# Substitutions in an antibody Fv against a cyprinid Ig-like protein

The starting design was an antibody Fv directed at an Ig-like domain-containing protein from Cyprinidae, the carp family. All structures and binding effects described here were inferred by computation, not observed.

Target, possibly a single domain of the protein: MNRFICVFAVFINKVCLQVTVEGVIGGSVVLPCSSTEHHVKLHDTDVHWRHNGSNIVFDIIKGEDSLVLQDSEYKNRAESFPPEYLRRNFSIKLNNLQHIHAGKYICHITPSYEQKTVLLIINGV

Starting design: VH: EVQLLESGGDLIQPGGSLRLSCAASGVNFEEYDMSWVRQAPGKGLEWVSIIYFTGIPYYADSVKGRFTISRDNSKNTLYLQMHSLRAEDTAVYYCARDEPRYGMDVWGKGTTVTVSS VL: DIVMTQSPSFLSASVGDRVTITCRASQGISKYLAWYQQKPGKAPKLLIQAASTLQSGVPSRFSGSGSGTEFTLTISSLQPEDFATYYCQQNYYFPLTFGQGTKVEIK

Here is the predicted structure of the unmutated complex.
Amino acid sequence: MNRFICVFAVFINKVCLQVTVEGVIGGSVVLPCSSTEHHVKLHDTDVHWRHNGSNIVFDIIKGEDSLVLQDSEYKNRAESFPPEYLRRNFSIKLNNLQHIHAGKYICHITPSYEQKTVLLIINGV
Amino acid sequence: EVQLLESGGDLIQPGGSLRLSCAASGVNFEEYDMSWVRQAPGKGLEWVSIIYFTGIPYYADSVKGRFTISRDNSKNTLYLQMHSLRAEDTAVYYCARDEPRYGMDVWGKGTTVTVSS
Amino acid sequence: DIVMTQSPSFLSASVGDRVTITCRASQGISKYLAWYQQKPGKAPKLLIQAASTLQSGVPSRFSGSGSGTEFTLTISSLQPEDFATYYCQQNYYFPLTFGQGTKVEIK
Repeated sequence: MNRFICVFAVFINKVCLQVTVEGVIGGSVVLPCSSTEHHVKLHDTDVHWRHNGSNIVFDIIKGEDSLVLQDSEYKNRAESFPPEYLRRNFSIKLNNLQHIHAGKYICHITPSYEQKTVLLIINGV
Repeated sequence: EVQLLESGGDLIQPGGSLRLSCAASGVNFEEYDMSWVRQAPGKGLEWVSIIYFTGIPYYADSVKGRFTISRDNSKNTLYLQMHSLRAEDTAVYYCARDEPRYGMDVWGKGTTVTVSS
Repeated sequence: DIVMTQSPSFLSASVGDRVTITCRASQGISKYLAWYQQKPGKAPKLLIQAASTLQSGVPSRFSGSGSGTEFTLTISSLQPEDFATYYCQQNYYFPLTFGQGTKVEIK
């Protein structure tokens, strides 16, 4: 279940789009991230998933999964969908959710200077 | 009100190193991407580097491998570490607050780097 | 790299004139173009984001239009304080790139 929450910066006259995803403790969710820039080659594409600023969830480097820098909290918890990369769908799945996994997730896509923001809300059982 | 102030510009010899700082005051520094833009004397603007609010950096090809952008969110400070300086790096260096696909809406006053023998 | 080309490079006009500056991208950038004003000895100032959205505090005589590869900045009635150099910038792909600038002088 995905919802858009728009945060207005009133004095800056900017629109910030953010997708909200809801999950439950012990459950799983998919965090959506797709690029519309299909003319960038996959092997030139980097994707960086971050949580609450700088916590490293999942990296895709030159079109290949890279877990070298992944924070231990996300080991064996974050899954990718490599067949979807050809469609420029870089969504990830988070498993076995706990309250600490709630918050803001950022998907950075380069070189296309794209950013997708997902707010994960986790409800109790 | 957001304000940016650069420092650390100097006269330096080719091959030298220099670190620029950009002190931010006002709004949530940690929520914004930050860029360095330079302007050679009498020339136009050239984007140098960006660091995302999440700490991920990107560089123009002309500086890749020689310059390192970084940020310290606890000090509201952006840095540009420059190594192997060349005469063509001579410019006024601006820091700017950036947002994806919108633009650089706050700029510092600039700091001057001169690279000459 | 996306090359941004401005036209004209230099423009002289009278107070009250309508001024148009064009910016051409070497490939499509959708609407992701910004316009900046820079006065001598000063930092650039963002005027317009996303091709046509005027920044807060920027006079309404400034406007922008275009998409894809062709963009314009218009000053509907030039004022003495509009004497400056104007830059377009694409922020669609890295590296971010600026036009070479258009210097506007008042007759």

Numbering is sequential along each chain. H: and L: mark the binder's heavy and light chains, and unprefixed residues belong to the target.

CDR-H2 lay across the target's strands, with H:Y52, H:F53, H:T54 and H:I56 covering H48, R50, I106, H108 and T110. CDR-L3 met the loops at E37–V40 and P111–Y113. From CDR-H3, H:E99 formed a salt bridge with K14, and H:R101 formed one with E37.

## Trial 1: H:D33→V/H:Y102→L

H:D33 grazed Y113 and Q115, while H:Y102 hydrogen-bonded to the V15 backbone. The variant was predicted to reduce affinity sharply and was dropped. It could not be placed reliably on the target, so there were no contacts to explain the loss.

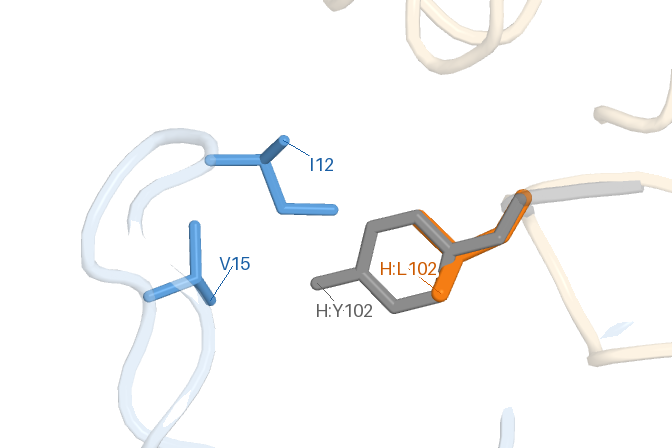
H:Y102→L near I12 and V15, with the old side chain in gray, the new one in orange and target residues in blue. The close-ups each come from a single predicted structure, whose polar contacts are dashed; the text goes by what most predictions agree on, which may be fewer bonds.

## Trial 2: H:D33→T/L:Y93→F

H:D33 sat at the edge of the interface. L:Y93 hydrogen-bonded to H39 and rested against H39, V40, P111 and S112. With both substitutions in place, predicted binding fell, and the starting design remained the parent sequence.

L:F93 kept the packing but lacked the hydroxyl for the hydrogen bond. H:T33 made no lasting contact, and H:P100 left Q115. Either substitution could have been responsible.

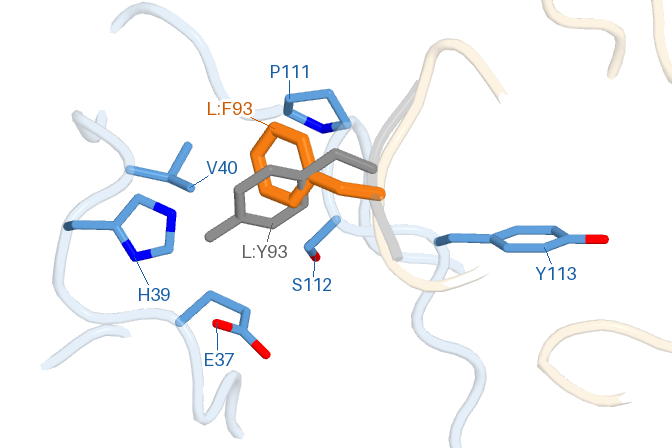
L:Y93→F with H39, V40, P111 and S112.

## Trial 3: H:Y102→N/L:Y92→H

H:Y102 bonded to the V15 backbone, and L:Y92 lay against E37 and hydrogen-bonded to it. On a quick computational pass, the pair seemed to help binding, and the variant became the parent sequence.

L:H92 kept a hydrogen bond to E37 and added a backbone-to-backbone bond with Y113. Its smaller ring may have let CDR-L3 settle closer. H:N102 had no consistent partner, suggesting that the V15 bond was dispensable.

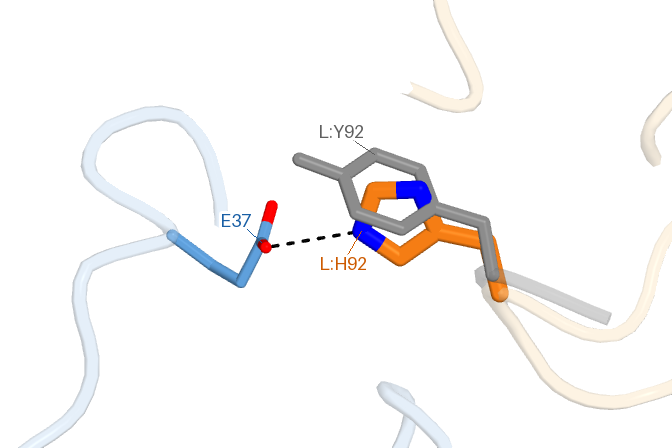
L:Y92→H beside E37.

## Trial 4: H:Y52→W/H:I56→V/H:E99→R/L:Y93→M

In the parent sequence, H:Y52 touched H108 and Y113, H:I56 covered H48, R50 and H108, and H:E99 paired with K14. L:Y93 hydrogen-bonded to E37 and H39 and contacted V40 and S112. The combination was expected to improve binding, and all four substitutions were carried forward.

H:W52 spanned H108, T110 and Y113 and hydrogen-bonded to H108. H:V56 kept the isoleucine's partners, L:M93 rested on V40, P111 and S112, and H:R99 only brushed Y113. That tyrosine gained a hydrogen bond from H:D98 and contact with L:N91, while H:D33 and H:Y58 lost their bonds to Y113 and T110, respectively. A better fit around Y113 may have outweighed the lost polar contacts, though no substitution was isolated.

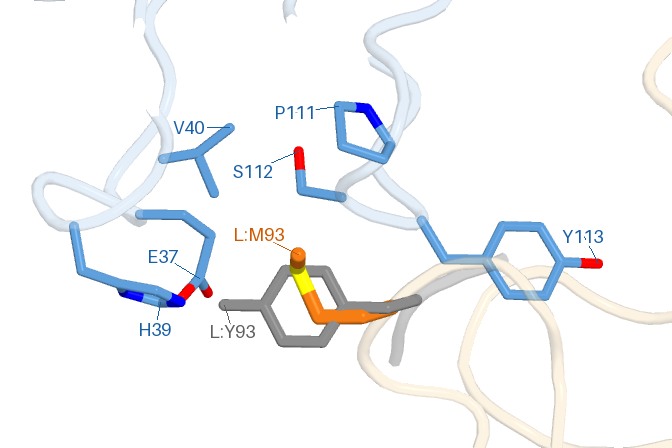
L:Y93→M among E37, H39, V40, P111 and S112.

## Trial 5: H:T54→I/L:T53→S

H:T54 nestled among R50, G53, I106 and H108 and hydrogen-bonded to H108. L:T53 touched N13. In the modelled complex, this was a strongly affinity-reducing change, and it was discarded.

H:I54 lost the hydrogen bond and G53, neighbouring H:V56 lost R50, and L:S53 made no stable contact. The H:D98 bond to Y113 also disappeared, although H:D33 regained one. Threonine's small size and hydroxyl probably suited this partly polar site better.

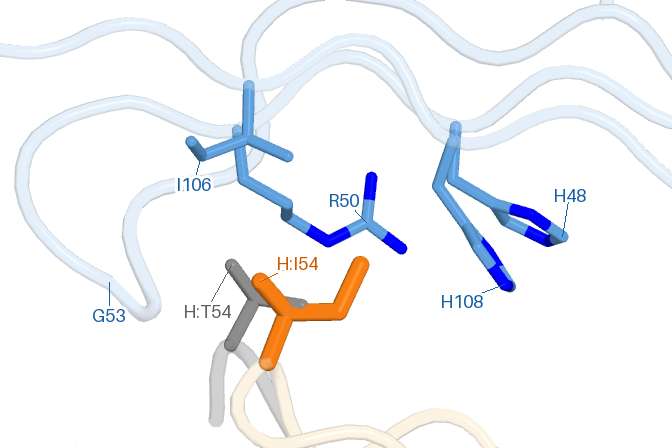
H:T54→I with R50, G53, I106 and H108.

## Trial 6: H:P100→R/H:N102→R/L:T53→N/L:N91→T

H:P100 and L:N91 both leaned on Y113. H:N102 now touched K14, and L:T53 touched N13. With these substitutions, computed binding fell steeply, and the parent sequence stood.

H:R100 reached Y113 and Q115, but H:R102 and L:N53 found no partner and L:T91 scarcely met Y113. H:R101 lost both its E37 salt bridge and its hold on Y113. New arginines on either side may have displaced it.

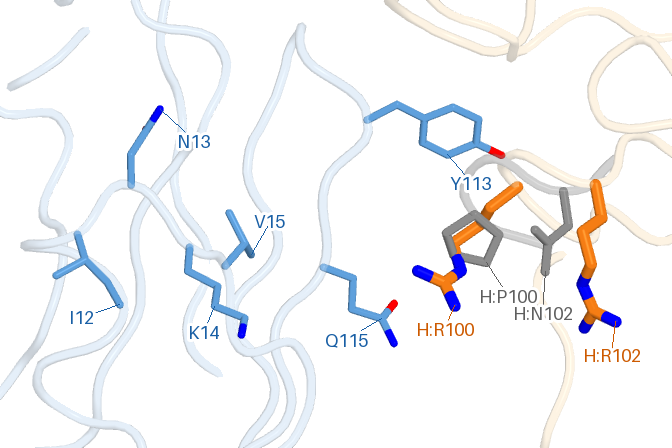
H:P100→R/H:N102→R near K14, Y113 and Q115.

## Trial 7: H:P100→A/L:L96→F

Both original residues lay against Y113. A first look at the prediction suggested that the pair hurt binding badly, and neither substitution was kept.

H:A100 and L:F96 still touched Y113, and L:M93 gained H39. However, H:D98 and L:N91 lost their Y113 contacts, and the H:R101 salt bridge broke. The phenyl ring may have crowded Y113, or alanine may have reshaped CDR-H3.

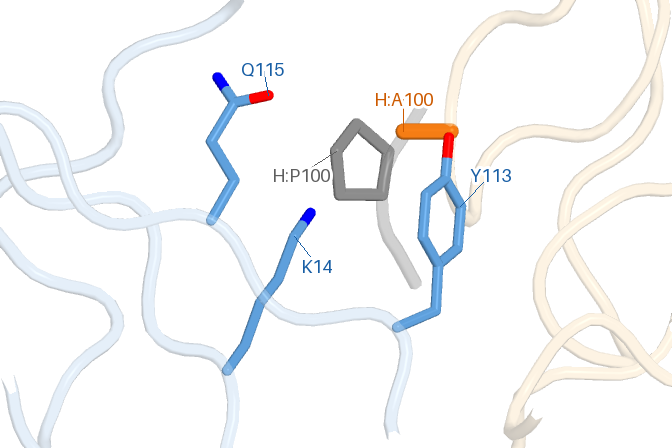
H:P100→A near K14, Y113 and Q115.

## Trial 8: H:Y58→W/H:N102→K

H:Y58 rested on T110 and H:N102 on K14. The pair was expected to weaken binding and was set aside.

H:W58 gained no additional partner, and H:K102 merely skimmed F11, perhaps repelled by K14. The H:D98 and L:N91 contacts with Y113 were lost again, with H:D33 supplying a hydrogen bond instead.

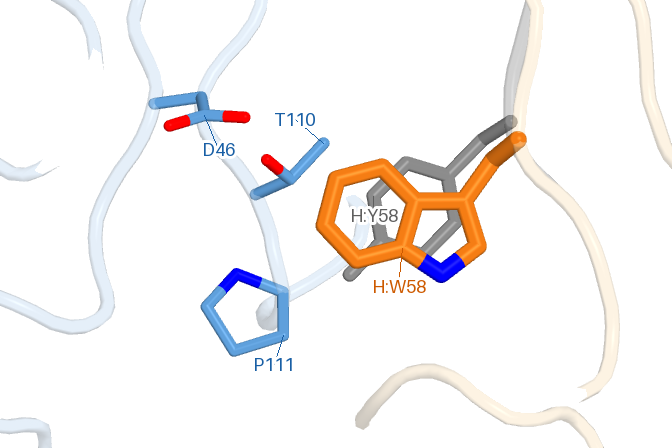
H:Y58→W near D46, T110 and P111.

## Trial 9: H:P100→L/H:N102→G

H:P100 contacted Y113, and H:N102 contacted K14. The variant was predicted to lower affinity greatly, so the parent sequence was retained.

H:L100 touched Y113 and Q115, while H:G102 held no contact. H:I50 lost Y113, and H:R101 gained a bond to the S112 backbone but gave up its salt bridge and Y113 packing. Altering its neighbours again appeared to have moved this arginine.

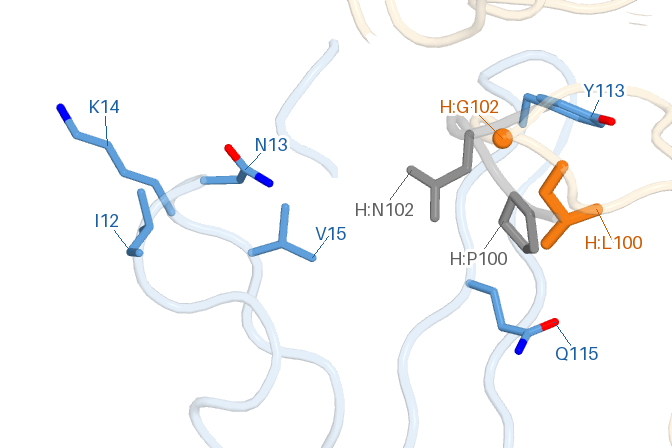
H:P100→L/H:N102→G near K14, V15, Y113 and Q115.

## Trial 10: H:F53→L/H:P100→G

H:F53 sat on I106 and H:P100 on Y113. With both substitutions in place, predicted binding rose, and this became the parent sequence.

H:L53 kept the hydrophobic contact with I106. H:G100 hardly touched Y113, and H:R101 stopped packing against it, but the E37 salt bridge survived. The contacts did not explain the gain. Glycine may have relaxed the loop, or leucine may have fitted I106 better.

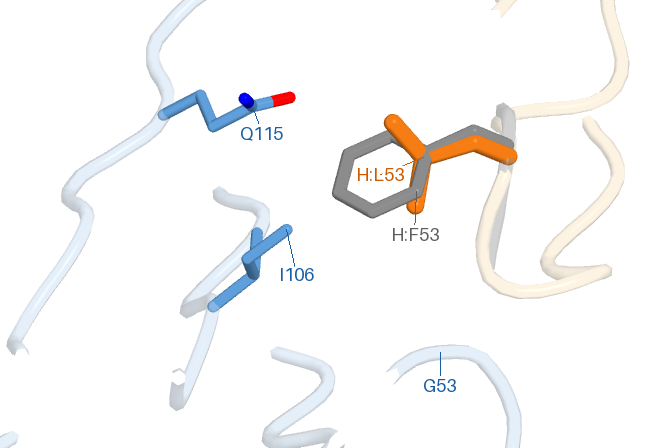
H:F53→L near G53, I106 and Q115.

## Trial 11: H:L53→F/H:V56→I/H:G100→V/L:M93→S

H:L53 met I106, H:V56 covered H48, R50 and H108, and H:G100 grazed Y113. L:M93 lay on V40, P111 and S112. At first computational glance, the set seemed very harmful to binding, and it was dropped.

No dependable binding geometry emerged. The phenylalanine and isoleucine had both featured in earlier complexes, so suspicion fell on the branched H:V100 and the short, polar L:S93.

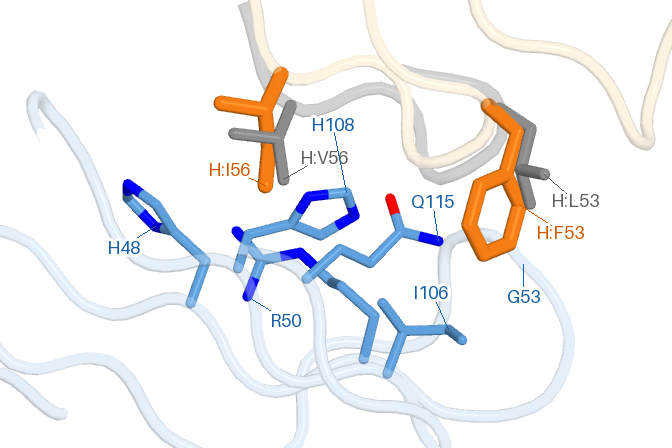
H:V56→I/H:L53→F near H48, R50, I106 and H108.

## Trial 12: H:L53→G/H:V56→T/L:H92→I/L:L96→P

H:L53 and H:V56 covered the strand surface at I106, H48, R50 and H108. L:H92 bonded backbone-to-backbone with Y113, and L:L96 lay against that residue. The combination was expected to weaken binding severely and was not kept.

H:G53 lost I106, and H:T56 hydrogen-bonded to R50 but left H108. L:I92 kept the backbone bond and touched E37. L:P96 stayed on Y113 and H:R101 gained packing, but H:I50 and H:W52 both lost Y113. Thinner hydrophobic coverage was a plausible cause.

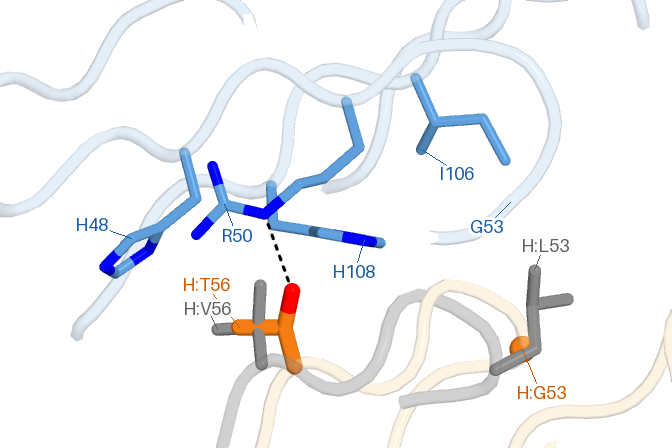
H:V56→T/H:L53→G near H48, R50, I106 and H108.

## Trial 13: H:M34→L/L:H92→M

H:M34 had no regular target contact, and L:H92 held Y113 through its backbone. The change was predicted to be roughly affinity-neutral, and the parent sequence stayed.

H:L34 also remained off the target, while L:M92 preserved the backbone bond and touched E37. H:D98 gained packing on Y113 as L:N91 lost it. A bond made by the main chain could explain why this side chain was exchangeable.

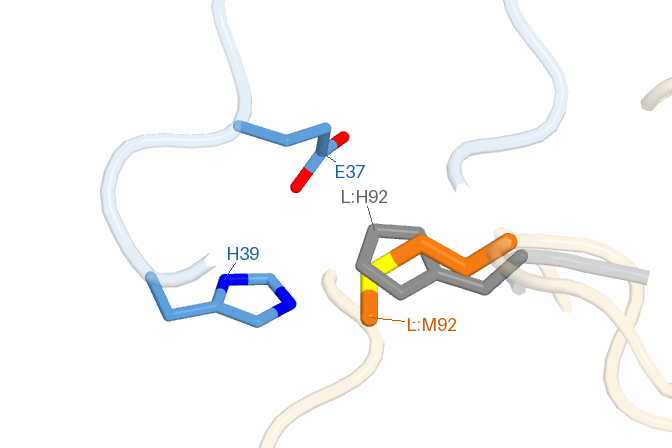
L:H92→M beside E37 and H39.

## Trial 14: H:T54→P/L:H92→S

H:T54 hydrogen-bonded to H108 amid R50, G53 and I106, and L:H92 bonded to the Y113 backbone. With this pair in place, modelled binding dropped sharply, and the variant was discarded.

L:S92 kept the backbone bond. H:P54 touched only G53 and S54, abandoning R50, I106 and H108. As in trial 5, losing the threonine was the likelier cause.

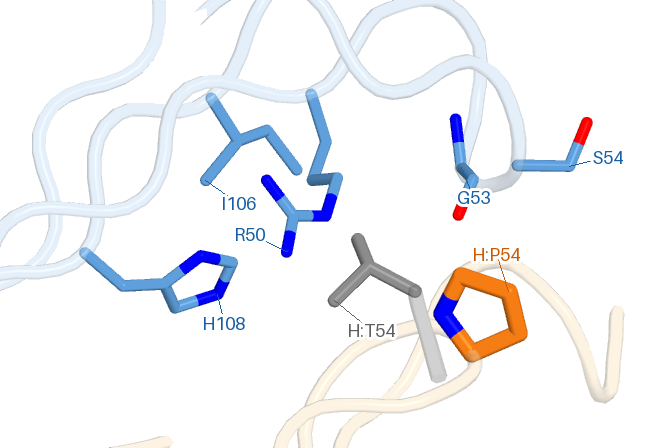
H:T54→P with R50, G53, S54, I106 and H108.

## Trial 15: H:W52→D/H:G100→L

H:W52 spanned H108, T110 and Y113, and H:G100 brushed Y113. A quick reading of the prediction indicated much poorer binding, and the parent sequence was kept.

The complex could not be modelled with confidence. Aspartate presumably removed a broad packing surface, while leucine may have crowded CDR-H3.

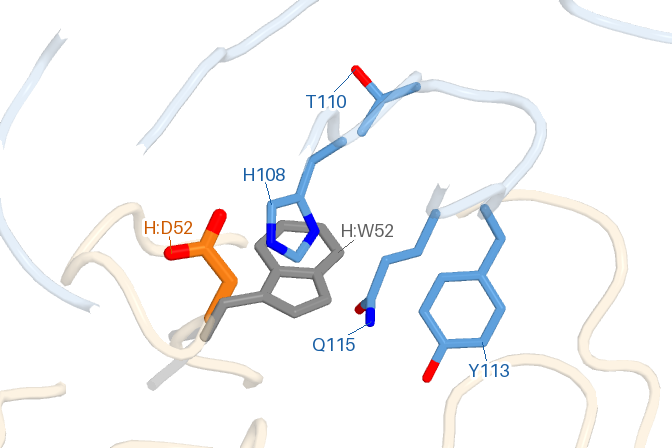
H:W52→D near H108, T110, Y113 and Q115.

## Final design

The best design came from trial 10 and carried H:Y52→W/H:F53→L/H:I56→V/H:E99→R/H:P100→G/H:Y102→N/L:Y92→H/L:Y93→M. It was predicted to bind far better than the start, with a confidently modelled interface.

Final sequence: VH: EVQLLESGGDLIQPGGSLRLSCAASGVNFEEYDMSWVRQAPGKGLEWVSIIWLTGVPYYADSVKGRFTISRDNSKNTLYLQMHSLRAEDTAVYYCARDRGRNGMDVWGKGTTVTVSS VL: DIVMTQSPSFLSASVGDRVTITCRASQGISKYLAWYQQKPGKAPKLLIQAASTLQSGVPSRFSGSGSGTEFTLTISSLQPEDFATYYCQQNHMFPLTFGQGTKVEIK

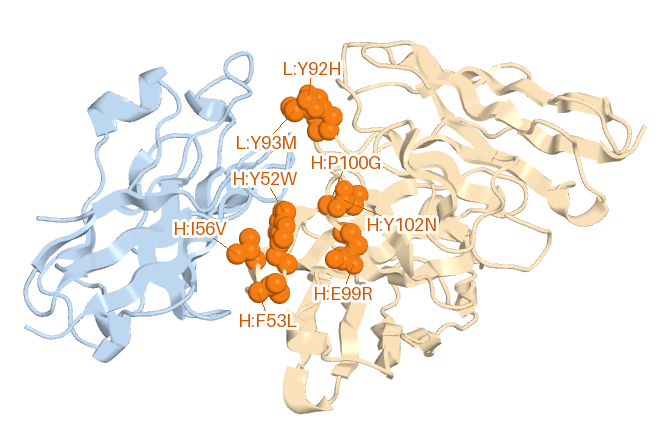
The final complex, with the target in pale blue, the binder in pale orange and side chains that differ from the start as orange spheres.

## What the target wants

Because substitutions were always combined, preferences at single positions remained inferences. The predictions favored enclosing Y113 with hydrophobic H:I50, H:W52, L:F94 and L:L96, supported by packing from L:N91 and a hydrogen bond from H:D98. On the strands, they favored a broad aromatic at H:52, leucine at H:53 against I106, valine at H:56, and a small hydroxyl-bearing threonine at H:54 bonded to H108.

In the loops, the favored arrangement paired H:R101 with E37, with glycine and asparagine on either side of the arginine. Methionine at L:93 covered V40, P111 and S112. Backbone bonds from L:92 and L:F94 held Y113 and P111, and histidine or methionine served about equally at L:92.

The predictions disfavored variants that replaced H:T54 or L:L96, stripped hydrophobic surface from CDR-H2, or put bulk at H:100 or positive charge at H:102. Extra contacts did not appear to compensate for disturbing the E37 salt bridge or the residues around Y113.